# Designing a minibinder for a Pseudonocardia Asp23/Gls24 protein

Target sequence: MTDPRPEHPDHLSVPLADAVRGCPGVVDLHGGPFGTVATHLPGRRVVGVRLGVDPGSAEWTGADDRRSTHVDVHVVGRHPHPIAEIADQVRAAVRGVIPDAGITVTVEDYR

Starting binder sequence: SLVELAFRVAAERAGLEERDFRIIIITVWFLHKSGVDLFRVKLFNKKEGRYVFVYILKDKNGNYREISLEEMMRLLRMN

Predicted structure:
């Protein structure tokens, strides 16, 4: 069996988390109010990053693309960076890893 | 700014002052197809002891305005 295994998309959570941590306005990733926001990999857990695929509904997206990646990121924001600036930094960081991703950013705390 | 608008809206709705509120959580949706960003701001009303939500749109020019929950849901469905 010489077929290379395709890269599991959940492994992108690792570079995504690294990129988000590098944002000047981000203190750290956050697991959400119940600690449930995470990507689970074999033998490890990436906090604050969740990957999905947007629903293929043309009514909702207006797109003919039958596959798109969605990235849900939860962070602790760094005072005094404006929240909108933090969200833009995170979007740019995520797009550096997955250029066409849909992105939702939640700022769970602000220190 | 976003935060100033959210406090102003919350205070005006309740007939209270901005210092009576605290921001808890902000969620941002980037709607690249429509070119706008949507914000859901969860605030705590310290005087009445309850949570409230303010929904805000940042337009293509970077201007913030309050929107209704219905408009928020409509825009999310269209993305």
């Amino acid at each position: 069996m010489t077929d290379p295994r395709p890269e599991h998309p959940d492994h992108l959570s690792v570079p995504l988390a690294d990129a988000v941590r590098g944002c000047p306005g981000v203190v750290d990733l956050h697991g959400g109010p119940f600690g449930t926001v995470a990507t689970h990999l074999p033998g490890r857990r990436v906090v604050g990053v969740r990957l999905g695929v947007d629903p293929g509904s043309a009514e909702w997206t207006g797109a003919d693309d039958r596959r798109s990646t969605h990235v849900d990121v939860h962070v602790v924001g760094r005072h005094p960076h404006p929240i909108a600036e933090i969200a833009d930094q995170v979007r740019a960081a995520v797009r550096g890893v997955i250029p066409d991703a849909g992105i939702t950013v939640t700022v769970e705390d602000y220190r | 700014s976003l935060v100033e608008l959210a406090f102003r809206v919350a205070a005006e709705r309740a007939g209270l002052e901005e210092r009576d509120f605290r921001i808890i959580i902000i969620t941002v949706w980037f709607l690249h197809k429509s070119g706008v960003d949507l914000f859901r701001v969860k605030l705590f009303n310290k005087k009445e002891g309850r949570y409230v939500f303010v929904y805000i749109l940042k337009d293509k020019n970077g201007n913030y305005r309050e929107i209704s929950l219905e408009e928020m849901m409509r825009l999310l469905r269209m993305n």

The target is an Asp23/Gls24 family envelope stress response protein from Pseudonocardia. Its site combines a strand (I103 to V107), the loop residue E108 and a helical face (I83, A84, A87, D88, R91, R95). All complexes here are modelled, and all binding outcomes are predicted from them rather than measured.

At the start, binder strand 1 pairs with the target strand through backbone hydrogen bonds. Binder I26, V28 and F30 face the helical residues, while T27 and W29 meet target T106 and T104. Each step mutates the parent, the best binder so far, and is compared with it.

## Step 1

Q: What does M78Q do in helix 2?

A: It is predicted to be harmless, ranking about level, and the parent stays. Methionine only grazes target E59, and glutamine finds no lasting partner. Binder H32 gains a hydrogen bond to target R95, without evident benefit.

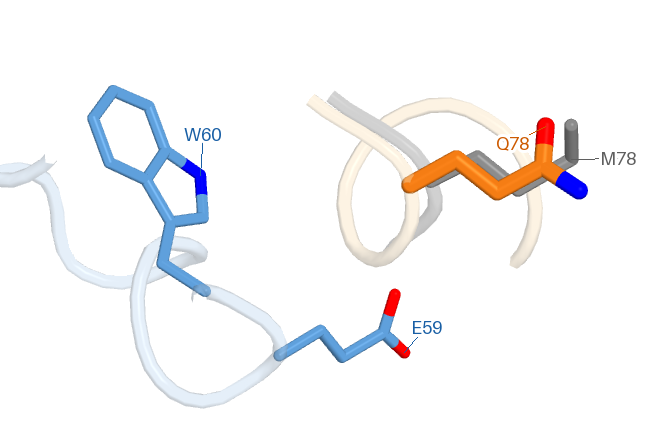
M78Q near target E59 and W60, with the old side chain gray, the new one orange and target residues blue. In every panel, a dashed line is a polar contact in that particular model; a bond that most other predictions lack is treated as absent in the text.

## Step 2

Q: How does F30W fare in strand 1?

A: It ranks worse and is dropped. F30 rests against target A87, R91 and I103, whereas the variant cannot be placed reliably. The larger indole ring may not fit between helix and strand.

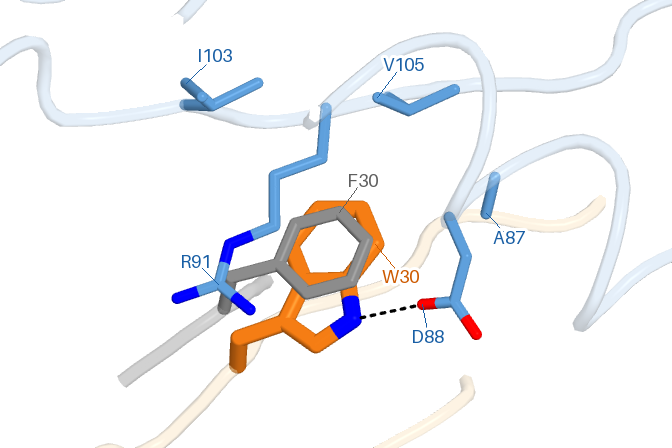
F30W among target A87, D88, R91, I103 and V105.

## Step 3

Q: What about F30Y?

A: The calculation disfavors it, so F30 stays. Tyrosine adds only a hydroxyl, yet no dependable complex emerges. The partly nonpolar spot that holds phenylalanine may lack room or a partner for that group.

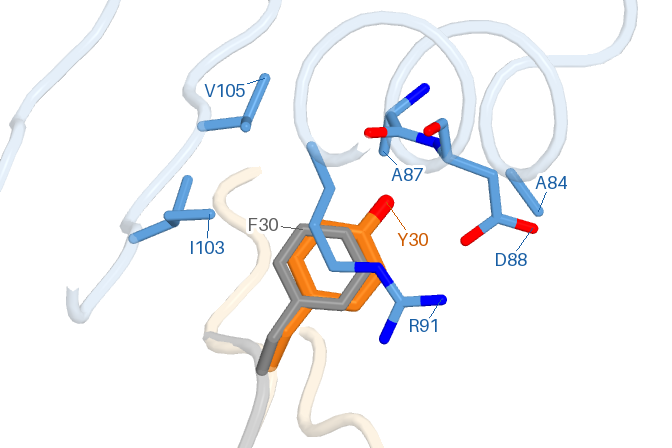
F30Y, laid onto the parent's pose, with target A84, A87, D88, R91, I103 and V105.

## Step 4

Q: What follows from L76Y/R77V/M78N in helix 2?

A: The variant ranks far better and becomes the parent. L76 has no stable contact, but Y76 lies against target D54, G56, S57, W60 and T61, hydrogen bonding to D54 and the S57 backbone. Binder V77 keeps only arginine's light touch on target T61, and N78 loses methionine's on E59.

Elsewhere, binder W29 gains packing with target G56 and W60, and binder R40 forms a salt bridge with target E59. Tyrosine's ring and hydroxyl plausibly suit this mixed surface, but no single mutation can take the credit.

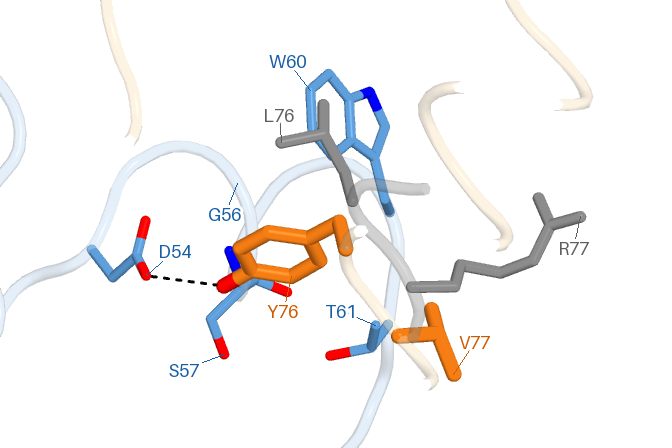
L76Y/R77V beside target D54, G56, S57, W60 and T61.

## Step 5

Q: How does I25W/I26L/Y76H, spanning strand 1 and helix 2, compare?

A: It ranks far worse and is discarded. In the parent, I25 meets target E108, I26 meets target I83, and Y76 covers the patch around target W60. The variant has no reliable pose, so the effects of added bulk, altered branching and a smaller ring remain unresolved.

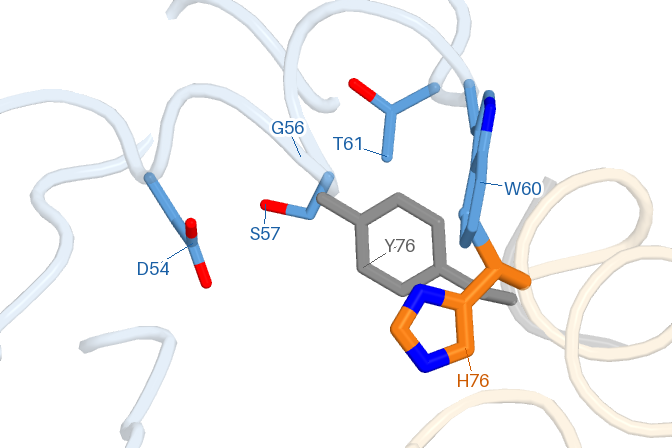
Y76H beside target D54, G56, S57, W60 and T61.

## Step 6

Q: What is the effect of T27L, within strand 1?

A: It is predicted to be very harmful, and T27 stays. Threonine hydrogen bonds to target T106, while the leucine variant's placement is uncertain. Losing the hydroxyl, along with a beta-branched shape that suits strands, may be responsible.

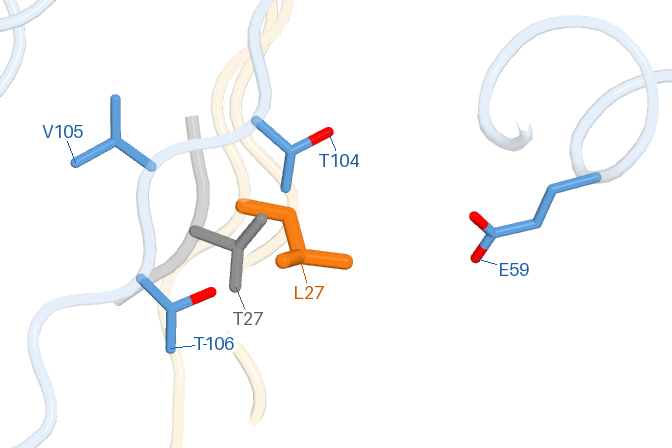
T27L with target E59, T104, V105 and T106.

## Step 7

Q: Where does I24F, earlier in that strand, rank?

A: Far worse, so the parent stands. I24 only brushes target V107 and E108, and the variant gives no trustworthy complex. Such slight contacts do not explain the loss.

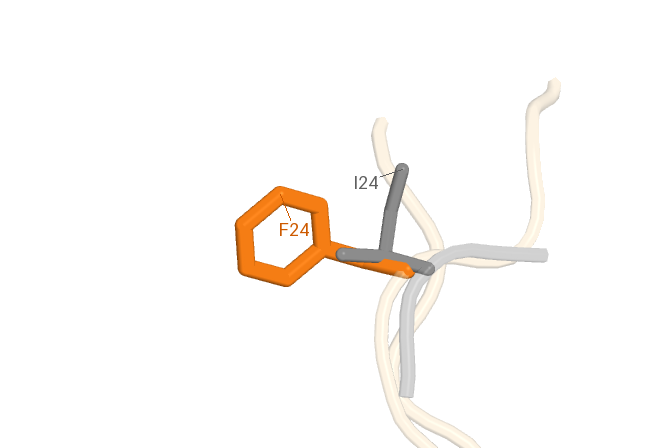
I24F, with no target residue near enough to draw.

## Step 8

Q: What happens with I26R/F30Q/D37A, in strands 1 and 2?

A: It is strongly disfavored and set aside. The binder sits differently, with none of these positions in steady contact. Gone are I26's packing on target I83, its backbone bond to V107, and F30's contacts with target A87, R91, I103 and V105. Making these nonpolar residues charged or polar probably outweighs any relief of repulsion between binder D37 and target D88.

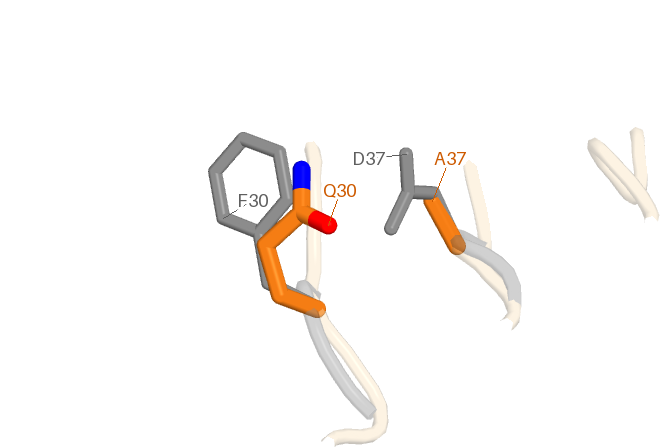
F30Q/D37A, with the parent laid onto the new pose and no target residue near enough to draw.

## Step 9

Q: What does V28Q do in strand 1?

A: It ranks far worse, and valine is retained. V28 touches target A87 and pairs with the backbone of target V105; with glutamine, the arrangement is uncertain. A longer, polar side chain seems ill suited to this nonpolar seam.

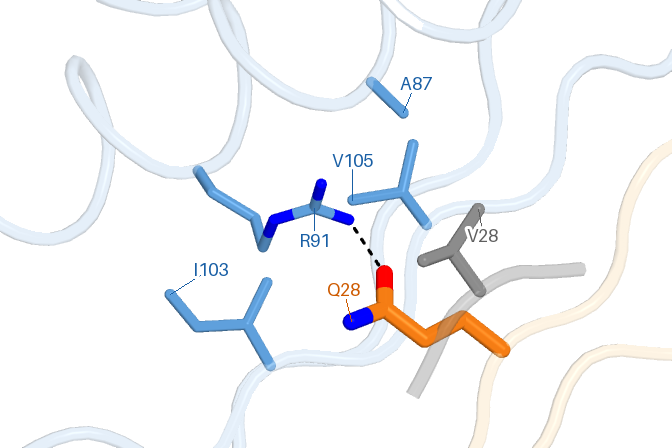
V28Q among target A87, R91, I103 and V105.

## Step 10

Q: How does I26V fare in the same strand?

A: The calculation favors it, making it the parent. Valine, one carbon smaller and still beta-branched, keeps the packing on target I83 and the backbone bond to V107. Binder W29 loses a hydrogen bond to target D54 and contact with G56 and W60. These changes leave the gain unexplained.

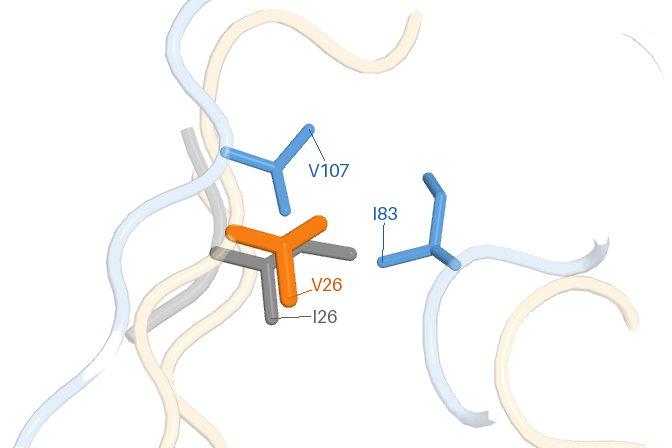
I26V beside target I83 and V107.

## Step 11

Q: What comes of T27Y?

A: It is predicted to be very harmful and is not kept. The parent's hydrogen bond to target T106 gives way to an unreliable pose. Tyrosine has a hydroxyl too, so, taken with T27L, this suggests that threonine's compact shape matters.

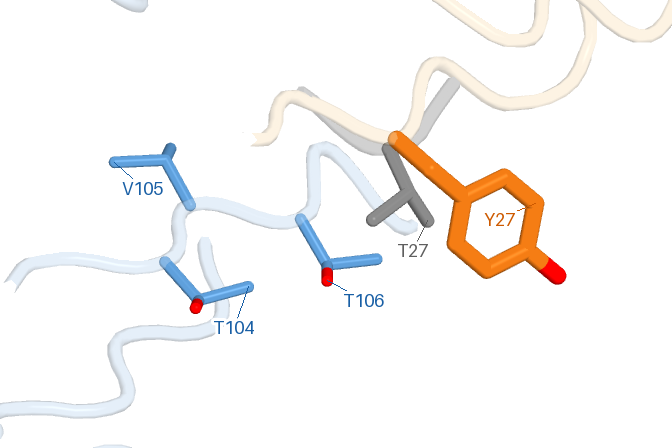
T27Y with target T104, V105 and T106.

## Step 12

Q: How does T27D/F30V/K58R, in strands 1 and 3, compare?

A: It ranks far worse, leaving the parent unchanged. No convincing complex replaces the one in which T27 bonds to target T106, F30 lies between target helix and strand, and K58 skims target D88. A new charge at 27 or the missing ring at 30 could each contribute.

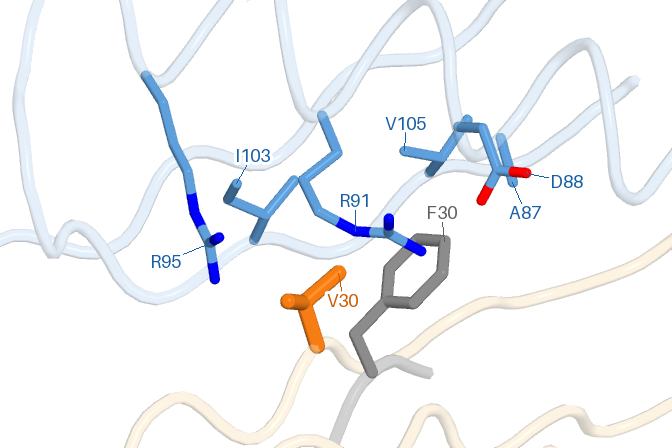
F30V among target A87, D88, R91, R95, I103 and V105.

## Step 13

Q: What results from V28M/F30S/Y76F, in strand 1 and helix 2?

A: It is strongly disfavored and dropped. The pose shifts, and M28 adds target R91 and V105 to valine's packing. S30 keeps the backbone bond to target I103 but loses all the ring's packing. F76 meets target G56 and W60, whereas Y76 no longer holds a steady contact in this parent.

Binder D37 and K58 gain salt bridges to target R91 and D88 respectively, though K58 also nears the like-charged R91. The new contacts may fail to compensate for losing F30.

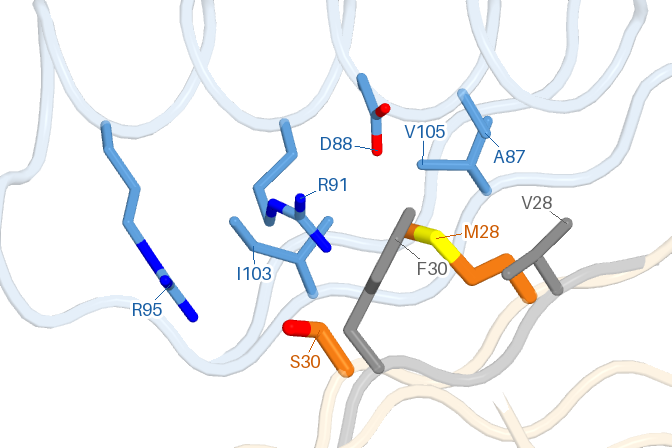
V28M/F30S among target A87, D88, R91, R95, I103 and V105.

## Step 14

Q: What is the effect of I25N in strand 1?

A: It is predicted to be helpful and is carried forward. Isoleucine simply leans on target E108; asparagine keeps that contact, adds a hydrogen bond to it and reaches target T106. An amide probably suits these polar neighbors better. Binder F39 also gains contact with target A84, while F30 loses its backbone bond to target I103 and its packing on V105.

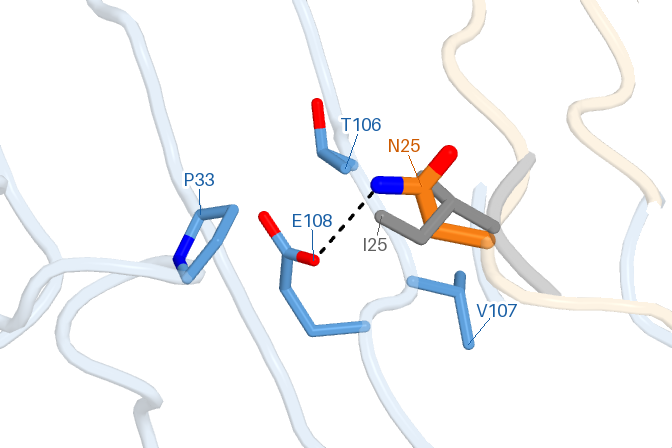
I25N with target P33, T106, V107 and E108.

## Step 15

Q: Where does V26M/V28L/H32F, in strand 1 and a loop, rank?

A: Far worse, so the parent stays. M26 and L28 keep the valines' partners and backbone bonds, and F32 meets target D100 where histidine grazes R95. The pose shifts: binder F30 regains its I103 bond and V105 packing on the target, binder M73 reaches target W60, and binder F39 leaves target A84. Longer side chains may displace the binder, but the contacts do not clearly explain the drop.

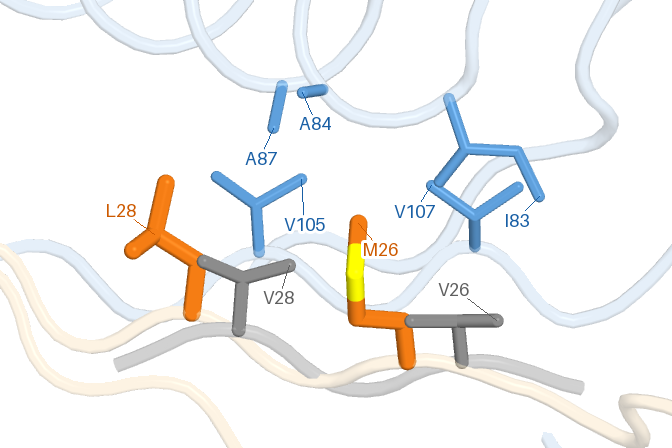
V26M/V28L with target I83, A84, A87, V105 and V107.

## Step 16

Q: What happens with N25D/V28D/D37G, in strands 1 and 2?

A: The calculation strongly disfavors it, and it is not kept. No reliable pose results. In the parent's arrangement, D25 would face the like-charged target E108, and D28 would put a charge against nonpolar target A87. Either might outweigh removing binder D37's charge near target D88, and glycine could also loosen strand 2.

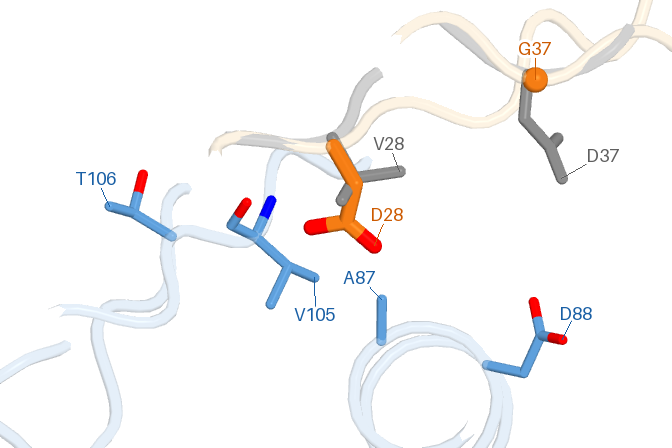
V28D/D37G, laid onto the parent's pose, with target A87, D88, V105 and T106.

## The resulting design

The best design comes from step 14. It carries I25N/I26V/L76Y/R77V/M78N and ranks far better than the start, with a confidently predicted interface.

Final sequence: SLVELAFRVAAERAGLEERDFRIINVTVWFLHKSGVDLFRVKLFNKKEGRYVFVYILKDKNGNYREISLEEMMRLYVNN

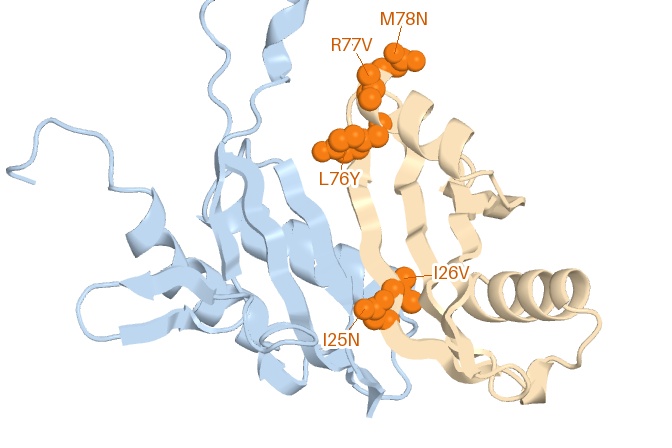
The final complex, with the target pale blue, the binder pale orange and side chains that differ from the start as orange spheres.

## What this target wants

The predictions favor a binder strand that pairs with target V105 and V107. Toward the target helix, they prefer compact valines at binder 26 and 28 and phenylalanine at 30, with binder F39 against A84. Along the target strand, they favor a small hydrogen-bonding threonine at 27 and a neutral amide at 25 near target E108, with binder W29 over T104. The helix 2 mutations are favored as a group, although they hold no steady contact in the final model.

The changes to avoid, by these predictions, are larger rings at 30, bulky replacements at 24 or 27, and glutamine at 28. Charged or longer side chains at 26 and 28, and loss of the ring at 30, also look unfavorable, though that evidence comes from combined mutations.